User: The target is holo-[acyl-carrier-protein] synthase from Actinomycetes.

Target sequence: MAVVGVGVDVVDVDRFAATLSRTPGIAMRLFTPAERGLARPERLAARFAAKEAVAKVLGAPPGLEWHDAEVVLATGGRPSLRIRGTVAAAAQRLDIASWHLSLTHDGGVAIAMVVAES

Starting minibinder: SVEDVIEKYNLMGYRVEIIDYEEDDNGSLYIVRFFNDNNSYNFKTLFVEDADEVEREIKKYLERR

Folding the sequences together gives this model.
Amino acid sequence: MAVVGVGVDVVDVDRFAATLSRTPGIAMRLFTPAERGLARPERLAARFAAKEAVAKVLGAPPGLEWHDAEVVLATGGRPSLRIRGTVAAAAQRLDIASWHLSLTHDGGVAIAMVVAES
Amino acid sequence: SVEDVIEKYNLMGYRVEIIDYEEDDNGSLYIVRFFNDNNSYNFKTLFVEDADEVEREIKKYLERR
């Protein structure tokens, strides 16, 4: 077992919220129904940051689908990643077997850090 | 067009890609990635509506690096 990659992304919450207001359909493109149903703007920004951090781990291959990297909450509210479809296929090519996620927001930004292990 | 601005910067040697697109009653929104130093692991993702916005955002990003 070894770390294959680490990804981090920072999202400006107000700018992201403005984008969601300007083009309401983008939220449905970026987020699953579960992700949209529980989230305030800072939490949606953090989930977008998580998807971007996953893409950074993978080296931004073409064809990744936004819904295929889904932030889910375990009992007690701990965030984790459900990886499937196009993202899972890319991860398999890099021998990634597991993903770890941390999210935070403060000071007008949301941050996600992702660790991928073989 | 957004595509024309992106092609302009790609011909200059930058790597800029449209990775998704959404359209509704308010107009178009492009999701665009700008890669630092053509590095697949280092990029900024932009949400832009039109050619003027994408060029403005690329120029701002280039000035910061």

All structures and effects on binding here are computed, not measured, and reflect how a predicted interface is judged. What does F35Y/F43V/F47S do in the first trial?

Reply: Predicted affinity is far lower. The binder's Phe47 rests against target Phe16, Thr19, Leu30 and Phe48, and serine trades that packing for hydrogen bonds to Arg15 and Thr19. Binder Val43 loses target Ala55 and Ala60, while Tyr35 only grazes that Ala60. Lost hydrophobic contact probably explains the drop, though no mutation is isolated. The starting design remains the parent.

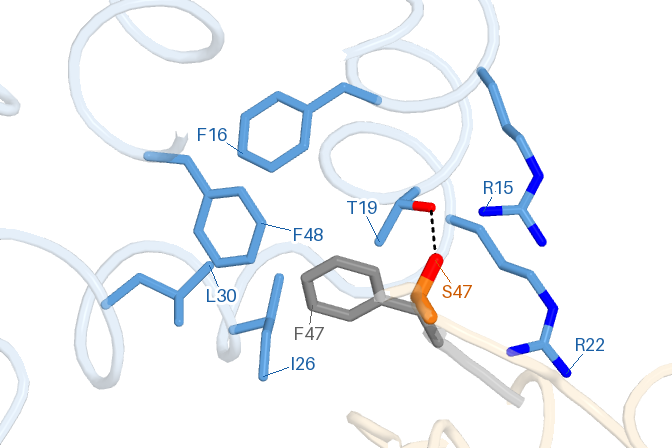
F47S is shown with the old side chain gray, the new one orange and target residues blue, including Phe16, Thr19, Leu30 and Phe48. Each close-up shows one of several predicted models, with close polar atoms joined by dashes; some don't hold up in repeat predictions, and the text doesn't count them.

User: What about R33V?

Reply: It lowers predicted affinity sharply. Binder Arg33 forms a salt bridge with target Glu52, whereas the short, uncharged valine finds no lasting partner. As a lone mutation, it suggests that this charge pair matters greatly.

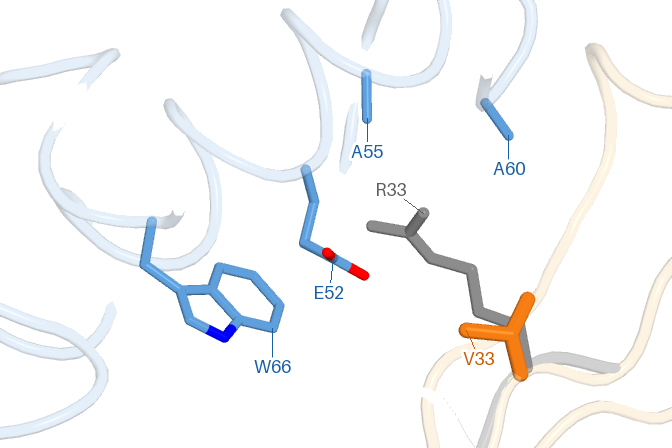
R33V is shown with target Glu52, Ala55, Ala60 and Trp66.

User: And V16L?

Reply: Predicted affinity is about the same. Neither side chain at this position in the binder's first strand keeps contact with the target, and the parent stays.

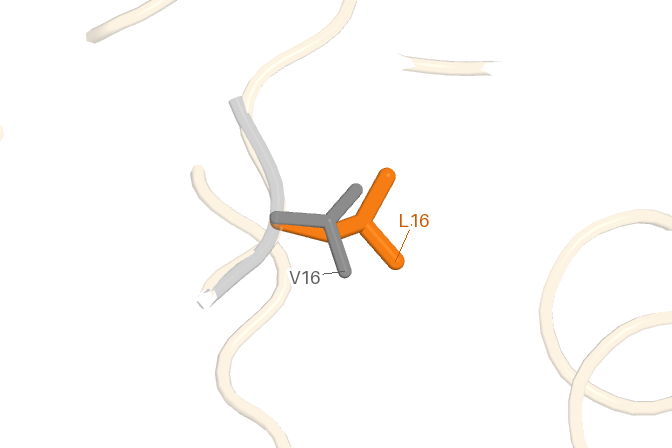
V16L is shown with no target residue close enough to draw.

User: How does D20P/N26D/E49K fare?

Reply: There is little change in predicted affinity. Binder Pro20 gives up a salt bridge to target Arg29 and a hydrogen bond to Trp66, and Lys49 puts a like charge beside target Arg22. Binder Asn26 has only faint contacts to lose. A backbone hydrogen bond from Pro20 and new packing by binder Tyr21 on target Ile26 and Arg29 may compensate. None of the mutations is kept.

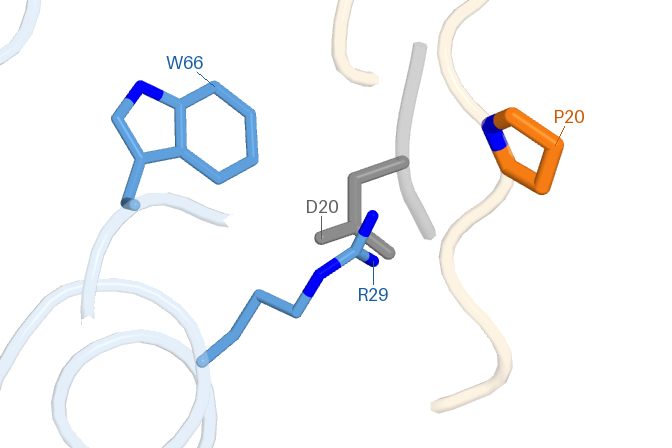
D20P is shown with target Arg29 and Trp66.

User: What happens with Y21L/T45I/E53F?

Reply: Predicted affinity is lower. In the binder's third strand, Ile45 gains packing against target Phe48 but cannot make threonine's hydrogen bond to Glu52. Binder Phe53 loses the salt bridge to target Arg22, while Leu21 preserves a backbone bond to target Arg29. Either polar loss could contribute.

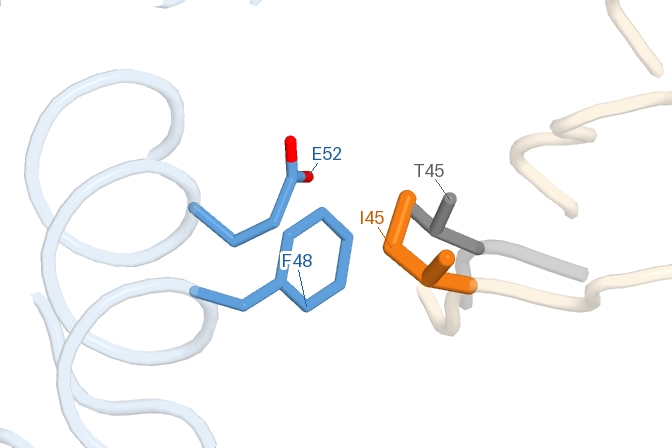
T45I is shown with target Phe48 and Glu52.

User: And D20V alone?

Reply: Predicted affinity falls. Valine lies against target Trp66, but aspartate's hydrogen bond to it and salt bridge to Arg29 are gone. The proline variant loses these too without a drop, so its new backbone bond or accompanying mutations may offer compensation that valine lacks.

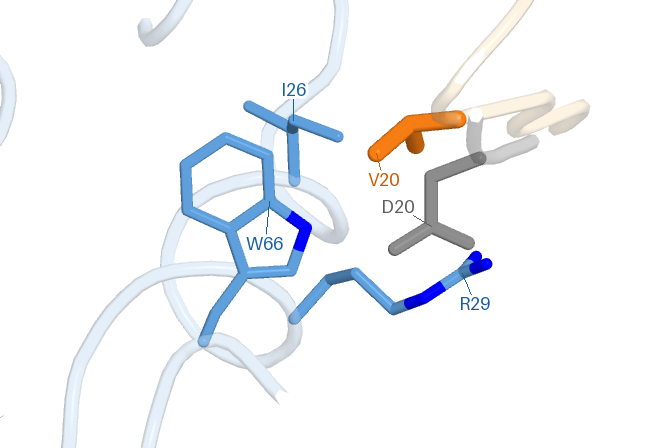
D20V is shown with target Ile26, Arg29 and Trp66.

User: What does F35L do?

Reply: It gives lower predicted affinity. Phe35, in the binder's second strand, leans on target Ala60. Leucine is also hydrophobic but apparently too short to hold that contact.

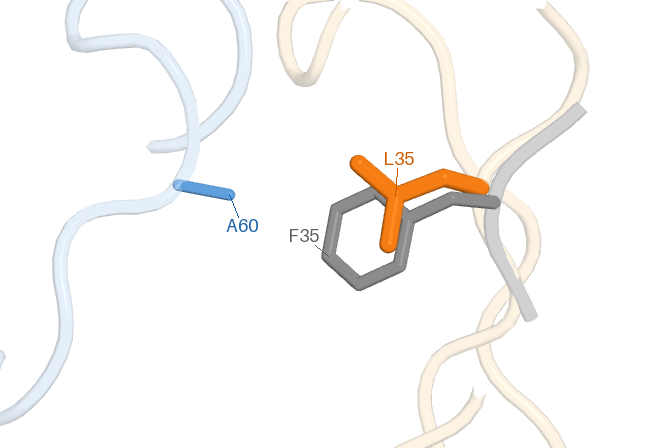
F35L is shown with target Ala60.

User: How about E22F?

Reply: Predicted affinity is higher, and this becomes the parent. In the binder's first strand, Phe22 covers target Thr23, Gly25, Ile26 and Arg29 as glutamate does, without the salt bridge to Arg29. An aromatic ring probably suits this partly nonpolar surface better than a charge that is costly to shield from water.

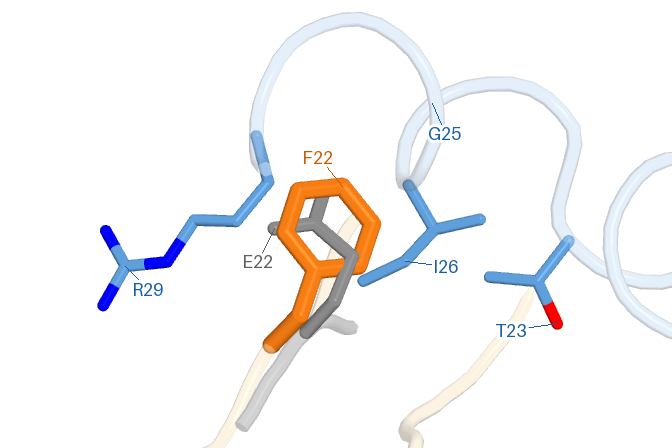
E22F is shown with target Thr23, Gly25, Ile26 and Arg29.

User: What comes of S40P/Y41H/E49Y?

Reply: Predicted affinity rises, and all three loop mutations join the parent. Binder Pro40 and His41 stay against target Gly59, and the histidine adds a hydrogen bond to the backbone of target Lys56. Binder Tyr49 still lies along target Arg22, exchanging the salt bridge for a hydrogen bond to Thr23. The new bonds and a loop stiffened by proline may help, but their shares cannot be separated.

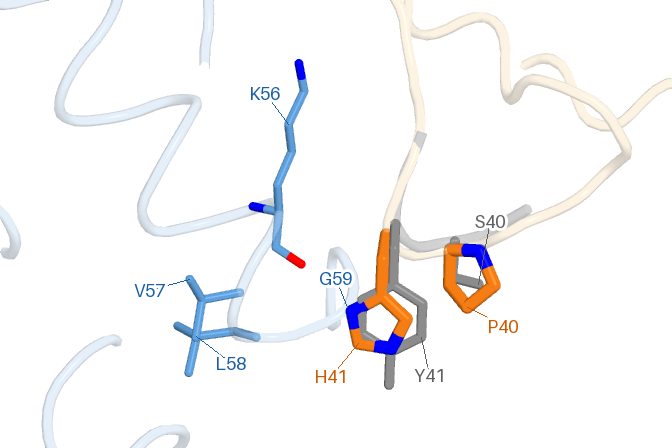
Y41H and S40P are shown with target Lys56, Val57, Leu58 and Gly59.

User: And D24E/F47L/E63A?

Reply: Predicted affinity holds about level, so the parent stays. Binder Leu47 retains target Thr19 and Phe48 and gains a backbone bond to Arg15, but loses Phe16 and Leu30. Binder Glu24 reaches target Thr23, while position 63 has no stable contact. A fairly large hydrophobic residue seems an adequate substitute for Phe47 in this combination.

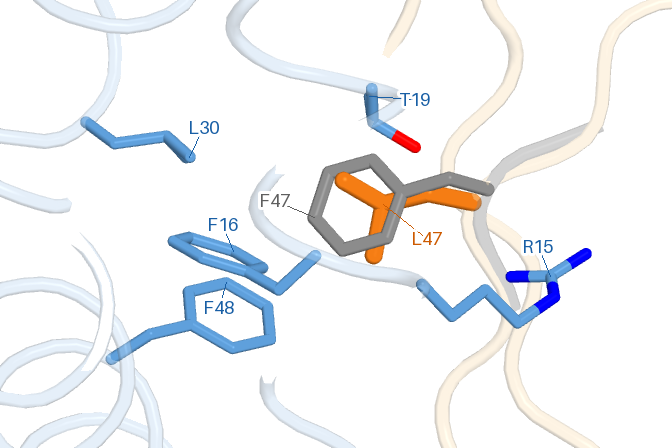
F47L is shown with target Arg15, Phe16, Thr19, Leu30 and Phe48.

User: What does D24E do by itself?

Reply: It leaves predicted affinity essentially unchanged and is not kept. The longer side chain meets target Thr23, while binder Asn26 loses its hydrogen bond to the backbone of target Arg22. This makes it unlikely that D24E hides a large cost of F47L in the previous trial.

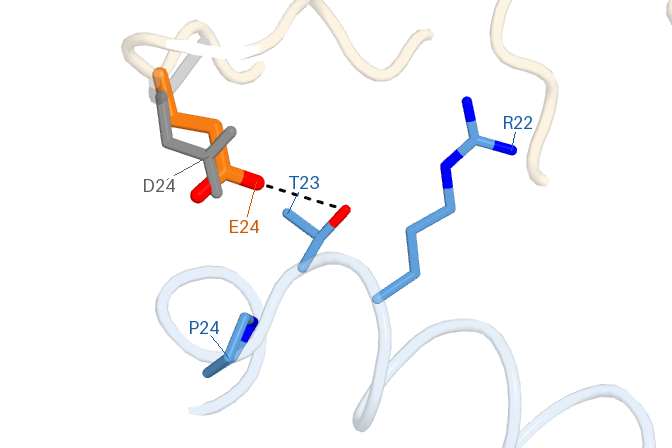
D24E is shown with target Arg22, Thr23 and Pro24.

User: How does L29D/F43Y/E57K turn out?

Reply: Predicted affinity is much lower. Binder Asp29 hydrogen bonds to target Thr23 but abandons leucine's packing on Thr19 and Ile26. Binder Tyr43 bonds to the backbone of target Glu52 and loses Ala55. Binder Lys57 forfeits a salt bridge to target Arg15 and sits near the positive Arg22. Lost packing and charge repulsion are both plausible causes.

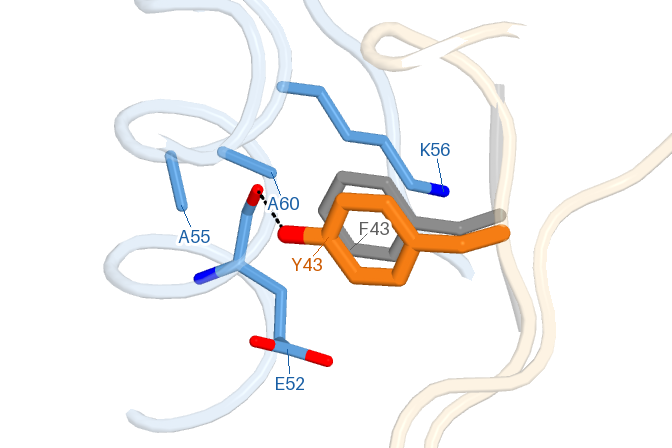
F43Y is shown with target Glu52, Ala55, Lys56 and Ala60.

User: What about I31Y/R33A/F47V?

Reply: There is a large drop in predicted affinity. Binder Tyr31 extends from target Trp66 to Leu30 and Phe48, but Val47 keeps only target Phe48 among phenylalanine's packing partners. Binder Ala33 cannot pair with target Glu52, and judging by R33V, that loss could account for much of the result.

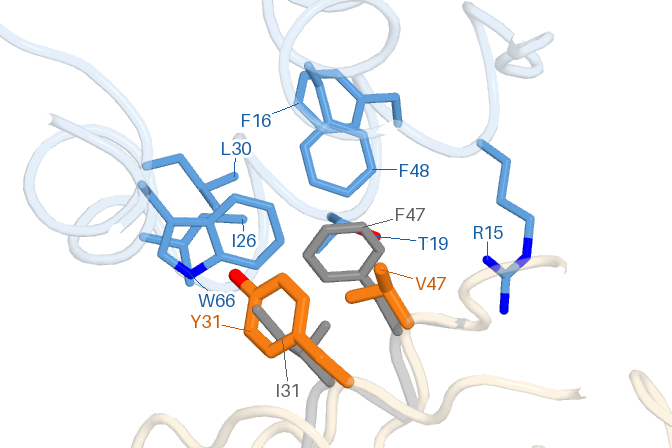
F47V and I31Y are shown with target residues including Phe16, Leu30, Phe48 and Trp66.

User: And G27E?

Reply: Predicted affinity hardly moves, and the parent stays. The glutamate forms a salt bridge from a binder loop to target Arg22. However, binder Asn26 loses its bond to that arginine's backbone and Leu29 slips off target Thr19, which may cancel the gain.

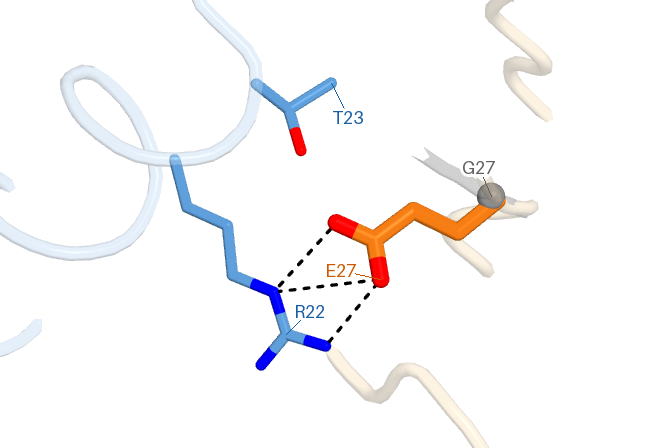
G27E is shown with target Arg22 and Thr23.

User: What is the effect of I31W/R33D/F47H?

Reply: Predicted affinity ends up far lower. Binder Asp33 faces target Glu52 with a like charge in place of a salt bridge. Binder His47 hydrogen bonds to target Arg15 and Thr19 but leaves Leu30 and Phe48. Binder Trp31 picks up those two and target Ile26, apparently too little to offset the other changes.

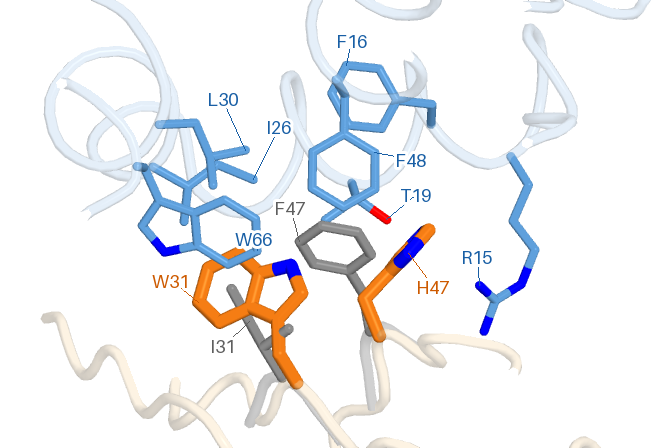
F47H and I31W are shown with target residues including Arg15, Thr19, Leu30, Phe48 and Trp66.

User: And E7K/T45S/Y49R?

Reply: Predicted affinity is similar to the parent's, so these are not carried forward. Binder Ser45 keeps the hydrogen bond to target Glu52, suggesting that the hydroxyl matters more than threonine's methyl group. Binder Arg49 maintains tyrosine's contacts with target Arg22 and Thr23 despite the like charge, perhaps eased by a restored salt bridge from binder Glu53 to target Arg22. Binder position 7 makes no lasting contact either way.

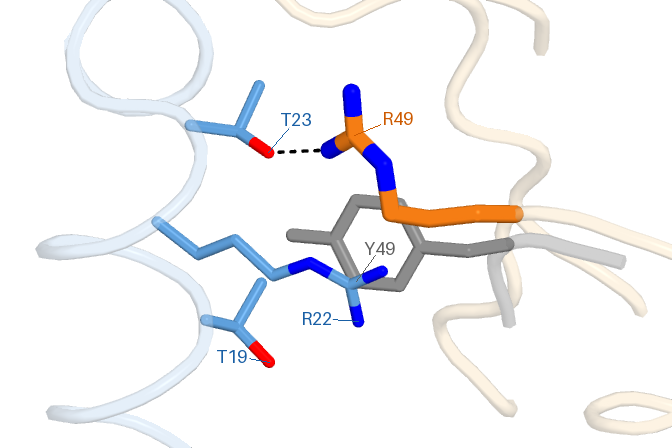
Y49R is shown with target Thr19, Arg22 and Thr23.

User: Which design is best overall?

Reply: The one carrying E22F/S40P/Y41H/E49Y. Its predicted affinity is far higher than the starting design's, and its interface is modelled with confidence.

Final sequence: SVEDVIEKYNLMGYRVEIIDYFEDDNGSLYIVRFFNDNNPHNFKTLFVYDADEVEREIKKYLERR

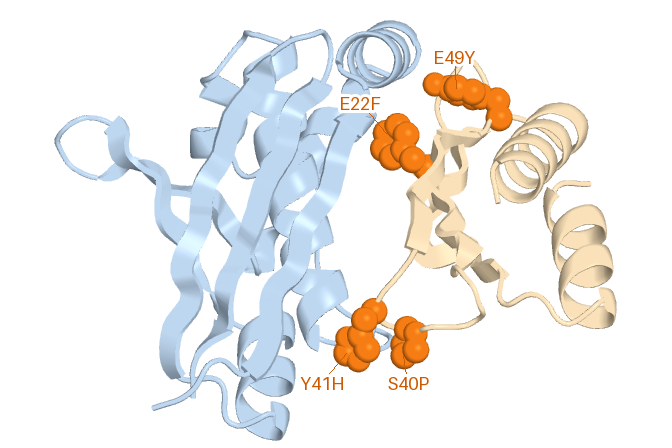
The final complex is shown with the target pale blue, the binder pale orange and side chains that differ from the start as orange spheres.

User: What does this target want from a binder?

Reply: The predictions favor a largely hydrophobic sheet face with a few well-placed polar groups. Binder Arg33 should pair with target Glu52, supported by a hydroxyl at binder position 45. Binder Asp20 suits target Arg29 and Trp66.

For packing, they favor binder Phe22 over target Thr23, Gly25 and Ile26, binder Phe35 against target Ala60, and phenylalanine or leucine at binder position 47 by target Thr19 and Phe48. Combined mutations give less direct support for binder Leu29 and Phe43, and for Pro40, His41 and Tyr49 in the loops.

Avoid removing or reversing the charge at binder position 33, shortening 35, or putting valine at 20. Small or polar residues at 47 are suspect, though they appear only alongside other mutations. Adding a salt bridge to target Arg22 from binder position 27 brings no clear predicted gain.